# A minibinder for the PDZ domain of zebrafish HTRA1A

The target was the PDZ domain of serine protease HTRA1A from Danio rerio.

Target sequence: AESYDRLARGRGTTKKRYIGVRMMTLTPSLSKELKGRLRDFPDITSGAYVIEVISKTPAAAGGLKEHDVIISINGQRISTATDVSAIIKKESSLRVVVRRGNE

Starting binder, the first reference: SSPAERAAVALFLDFLLRLTRLIRAGLISEAEGRRMARRLRRRLHRENPSFNPEVSFYYYYDEDGAADEEDDQ

Co-folded model of the target and the binder:
Amino acid sequence: AESYDRLARGRGTTKKRYIGVRMMTLTPSLSKELKGRLRDFPDITSGAYVIEVISKTPAAAGGLKEHDVIISINGQRISTATDVSAIIKKESSLRVVVRRGNE
Amino acid sequence: SSPAERAAVALFLDFLLRLTRLIRAGLISEAEGRRMARRLRRRLHRENPSFNPEVSFYYYYDEDGAADEEDDQ
């Protein structure tokens, strides 16, 4: 599994973090579709699939890439995009584990 | 999975990729993109009951007015 990047953060009065990622839940059907479109998409059928990493954001600075599949954050298993959203809202520091290509 | 389910997955993925590009280009807002994605998801789910993906189009900001997380319906 590919190792994580830490969510960098600027703290203001809002208590929210801008990490700069768009994602959707990976399912077996989506995984099959992605394997047909991408040369080296990993052999995995669940997690949070990264659609886009927005440039000049904490996610980009930390090394997150398009087509990564997030499988764990801070030791918690990630099965859905909602799982990621829930953790991001609560945690100020994130250690993200991904599957990337055939690594 | 059925041919209809596979077609729904492909259609939805294509649509999301296009929405992402439009949002990045500033041609539609995040909120508009979320509404469009939700409408298509609902239609595809109605036509293919086993197709019900969760999508998150979201950011968090450190200041007031941060974008809302994706509403999954």

All structures and effects on binding were computed rather than measured, each outcome reflecting how a predicted interface was judged.

## The first helix and the strand

The first mutant combined L13E and T20N, and computed binding fell sharply. In the binder's first helix, Leu13 had rested against target Leu30, Leu34 and Arg37, and Thr20 against target Glu52. The mutant could not be placed reliably, so its contacts were unknown. A charge facing two leucines was a plausible cause, although T20N may have contributed.

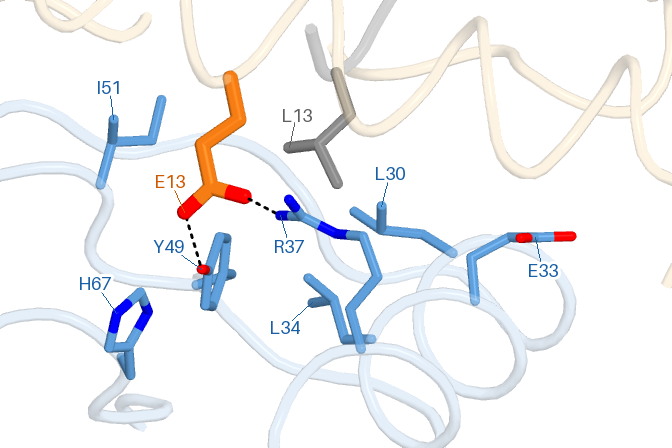
L13E near target Leu30, Leu34 and Arg37, with the old side chain gray, the new one orange and target residues blue. Throughout, dashed lines are the polar contacts of just the one model drawn; the text follows the consensus of the predictions, so the two can differ.

E54Q with Y59N was expected to help, and this mutant became the reference. Binder Gln54 preserved the hydrogen bonds to target Thr25 and Thr82. Binder Asn59 exchanged the tyrosine's contacts with target Tyr18, Arg22 and Ile54 for a hydrogen bond to the Val21 backbone and contact with Ile88. A small polar residue may have suited that backbone better, but neither change was tested alone.

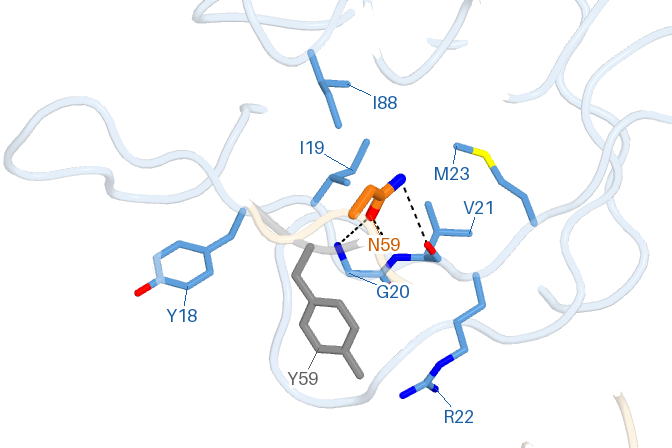
Y59N among target Tyr18, Val21, Arg22 and Ile88.

Y58D and Y60P left computed binding about level, and the reference stood. Binder Tyr58 had only grazed target Val21, whereas aspartate touched Tyr18 and hydrogen-bonded with the target backbone from Ile19 to Val21. Binder Pro60 maintained contact with target Tyr18. Binder Tyr61, however, let go of target Arg17 and Ile88, perhaps offsetting the gains.

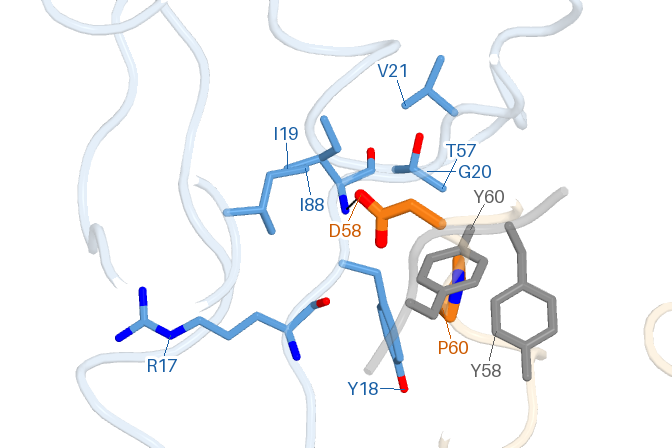
Y58D and Y60P beside target Tyr18, Ile19, Gly20 and Val21.

With S1A, E5A and D71I, computed binding went down, and the changes were dropped. Binder position 1 remained marginal, but hydrogen bonds disappeared between binder Glu5 and target Ser29 and between binder Asp71 and target Ser85. Nonpolar side chains could not replace these bonds, which may explain the decline despite new contacts elsewhere.

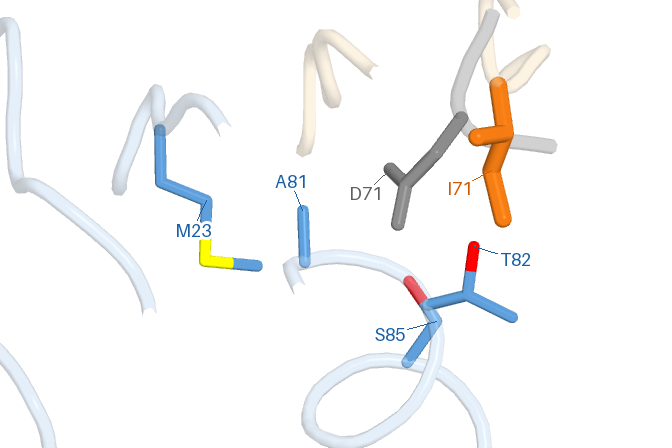
D71I with target Ala81, Thr82 and Ser85.

Q54D and N59Y were expected to hurt and were not kept. Binder Asp54, shorter than glutamine, lost the bonds to target Thr25 and Thr82, including the backbone pairing. The restored Tyr59 merely brushed target Arg22 and lacked the bond to Val21. This fitted a preference for asparagine at 59, though position 54 had again changed alongside it.

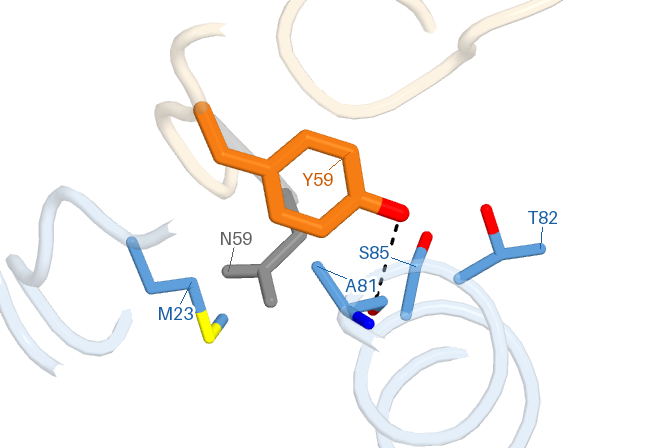
N59Y, with the old binder overlaid on the new pose, near target Met23, Thr82 and Ser85.

## Around target Arg22 and its neighboring surfaces

T20I and E30Q raised computed binding and were carried forward. Where threonine had touched target Glu52, binder Ile20 also reached Arg22 and Ile51. In the binder's second helix, Gln30 replaced a salt bridge to target Arg22 with a hydrogen bond. The larger nonpolar surface of isoleucine offered one explanation, but binder Arg6 also gained a salt bridge to target Glu33.

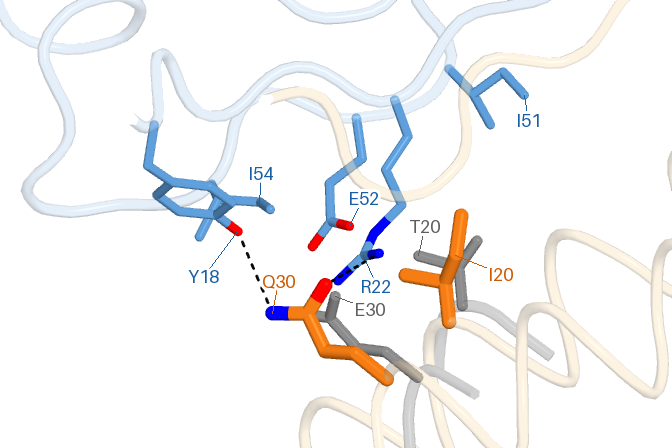
T20I and E30Q around target Arg22, Ile51 and Glu52.

Computed binding went down with F57D, Y60L and Y61M, so the reference stayed. Binder Phe57 had lain against target Arg22, but the mutant adopted a different pose in which Asp57 paired with target Thr25. Binder residues 60 and 61 moved from around target Arg17 toward Arg22. Losing the aromatic ring may have removed an anchor that held the strand in register.

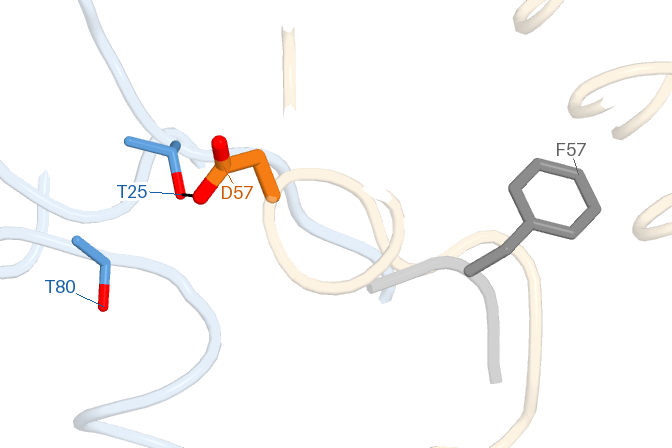
F57D, with the old binder overlaid on the new pose, near target Thr25 and Thr80.

S56V with Y58D was expected to make little difference and was set aside. Binder Val56 retained the backbone pairing with target Met23 and added nonpolar contact with Ala81. Binder Asp58, like the tyrosine before it, only skimmed the target, without the backbone bonds it had formed alongside Pro60.

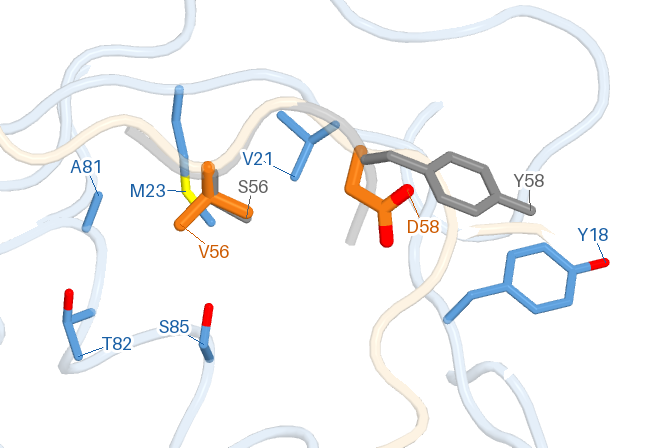
S56V and Y58D near target Tyr18, Val21, Met23 and Ala81.

R24N and D68N left computed binding essentially unchanged and were not adopted. Binder Asn24 made a hydrogen bond to target Glu52 in place of arginine's salt bridge, while binder Asn68 came just within reach of target Arg17. The charge pair at Glu52 therefore seemed dispensable in this setting.

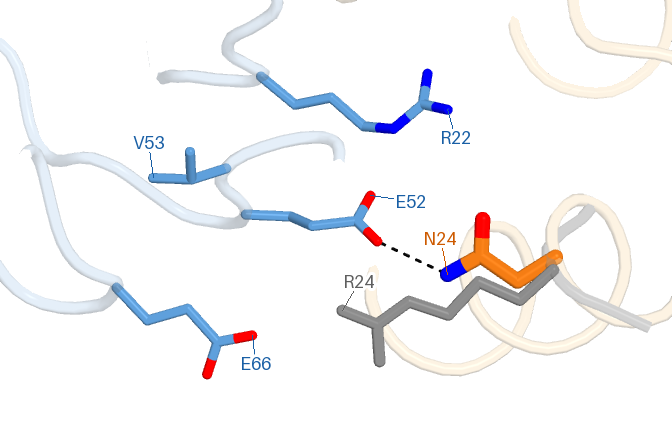
R24N beside target Arg22 and Glu52.

A10S and Y58F were expected neither to help nor to hurt, and the reference held. Binder Ser10 added hydrogen bonds to target Glu33 and Arg37, and binder Phe58 settled against target Tyr18. Lost packing between binder Arg6 and target Glu33, and between binder Val9 and target Ser29, may have balanced these additions.

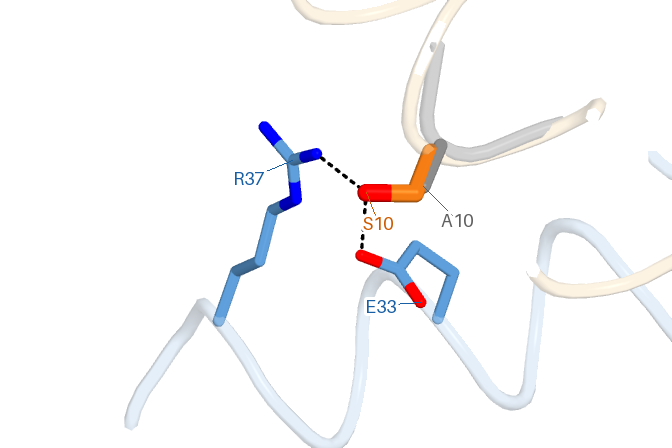
A10S with target Glu33 and Arg37.

## The groove from target Tyr18 to Met24

S56V, F57W, Y58D and Y60P together sent computed binding up, giving a new reference. Binder Val56 touched target Met23 and Ala81, binder Trp57 lay against target Arg22, and binder Pro60 met target Tyr18 and Thr57. Binder Asp58 replaced a glancing contact with hydrogen bonds along the target backbone from Ile19 to Val21.

Only the tryptophan was previously untried, but the other three had never been combined, so it could not take sole credit. Asp58 had gained these bonds both times it arrived with Pro60, suggesting that the rigid proline helped position it.

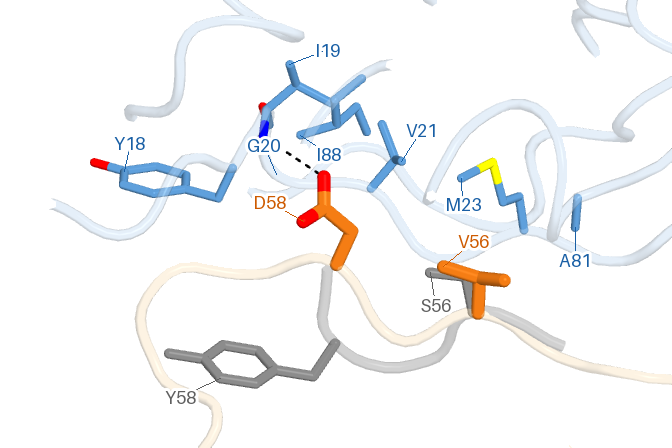
S56V and Y58D along target Tyr18 to Val21, Met23 and Ala81.

F12V, L17A and V55I were expected to hurt and were discarded. Binder Val12 still touched target Met24, but with a smaller side chain, and binder Ala17 lost leucine's light contacts with target Arg37 and Ile51. Binder position 55 stayed peripheral. Trimming the helix's hydrophobic face probably loosened its fit, since binder Leu16 also parted from target Ile51.

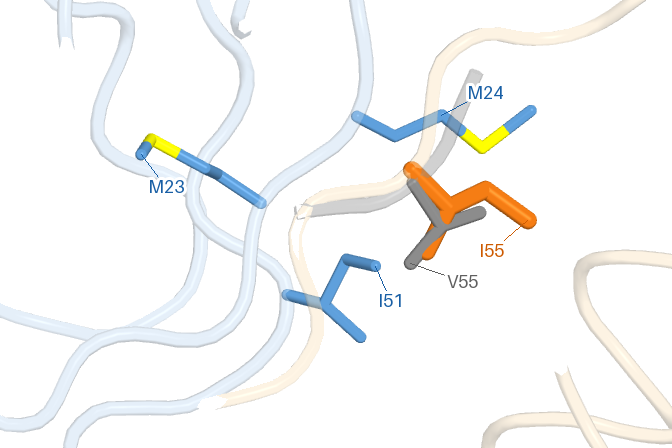
V55I near target Met23, Met24 and Ile51.

The mutant carrying I20W, D58T and D62Y lowered computed binding and was not retained. Binder Thr58 kept contact with target Tyr18 but none of aspartate's hydrogen bonds. Binder Trp20 lost target Glu52, while binder Tyr62 reached target Thr14. The pose shifted, separating binder Trp57 from target Arg22. Either bulk at 20 or the missing bonds at 58 could have been responsible.

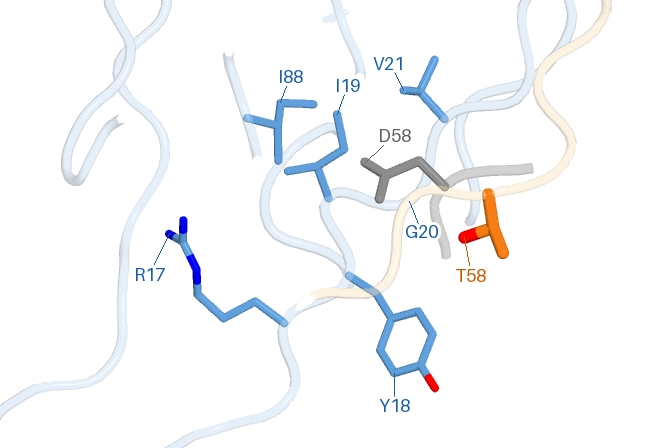
D58T beside target Tyr18, Ile19, Gly20 and Val21.

L13I and D58L were expected to hurt greatly, leaving the reference in place. Binder Ile13 retained target Arg37 and added Met24 and Leu30. Binder Leu58 preserved the backbone pairing with target Gly20 and Val21, but its side chain could not hydrogen-bond to Ile19 and left Tyr18 for Met23. This suggested a role for aspartate's polar tip, although a β-branched residue at 13 might also have strained the helix.

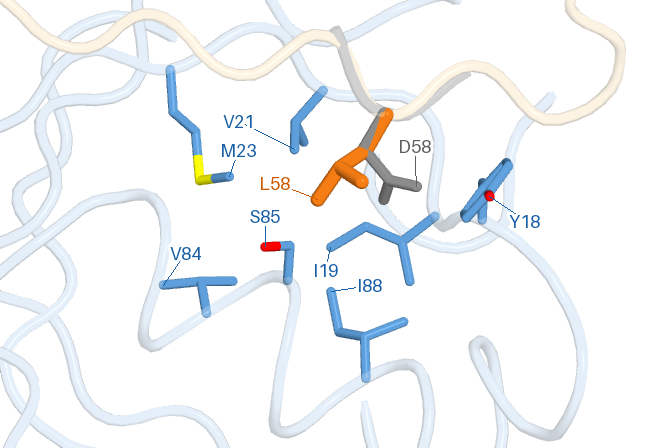
D58L among target Tyr18, Ile19, Val21 and Met23.

## The target helix from Ser29 to Arg37

Computed binding dropped steeply with E5D, D14E and L16Y, and none was kept. Binder Asp5 still hydrogen-bonded to target Ser29, binder Glu14 still formed a salt bridge with target Arg37, and binder Tyr16 still touched target Ile51. The contacts did not explain the loss.

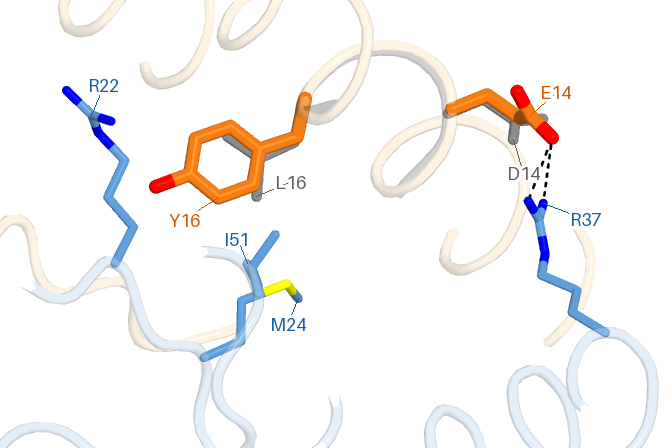
L16Y and D14E with target Arg22, Met24, Arg37 and Ile51.

R6E, Y61D and E70D were expected to help and were adopted. Binder Arg6 had paired with target Glu33 but sat close to the positive Lys32. Glutamate turned that likely repulsion into a salt bridge with Lys32. Binder positions 61 and 70 had no persistent target contacts before or after, making the charge reversal the likeliest contributor, though it was not isolated.

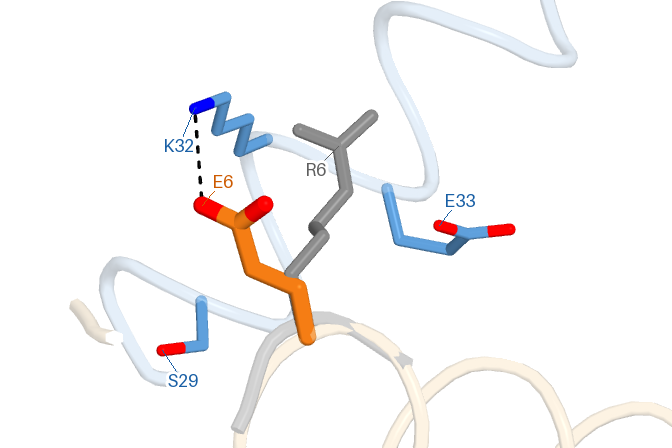
R6E beside target Ser29, Lys32 and Glu33.

## The whole interface

This last mutant was the best design overall, with predicted binding far above that of the start. It carried R6E, T20I, E30Q, E54Q, S56V, F57W, Y58D, Y59N, Y60P, Y61D and E70D.

Final sequence: SSPAEEAAVALFLDFLLRLIRLIRAGLISQAEGRRMARRLRRRLHRENPSFNPQVVWDNPDDEDGAADEDDDQ

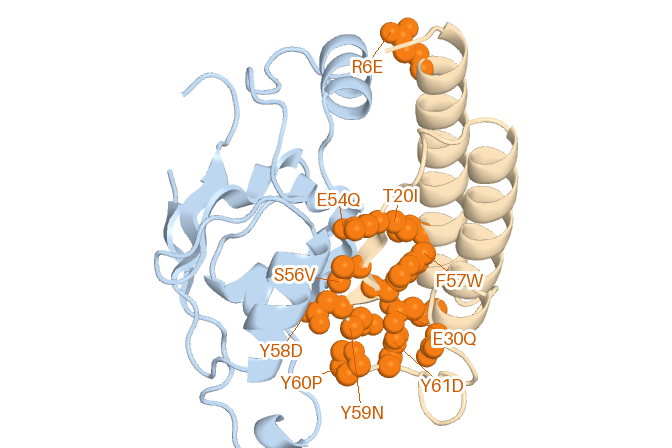
The final complex, with the target pale blue, the binder pale orange and side chains that differ from the start as orange spheres.

The predictions favored a binder strand paired with the target backbone between Gly20 and Thr25. Its preferred combination was glutamine at 54, valine at 56, an aromatic ring at 57 against target Arg22, and aspartate at 58 bonding to the backbone of target Ile19, followed by asparagine and proline.

On the binder's first helix, they favored hydrophobic residues at 9, 12, 13, 16 and 20, covering target Met24, Leu30, Arg37 and Ile51. Acidic residues at binder positions 5, 6 and 14 bordered this face, meeting target Ser29, Lys32 and Arg37 respectively.

Mutants with poorer computed binding included those with a charge at binder position 13, smaller residues at 12 and 17, large aromatics at 16 or 20, aspartate at 54 or 57, or threonine or leucine at 58. Because every mutant combined changes, these cautions applied most firmly to the combinations tried.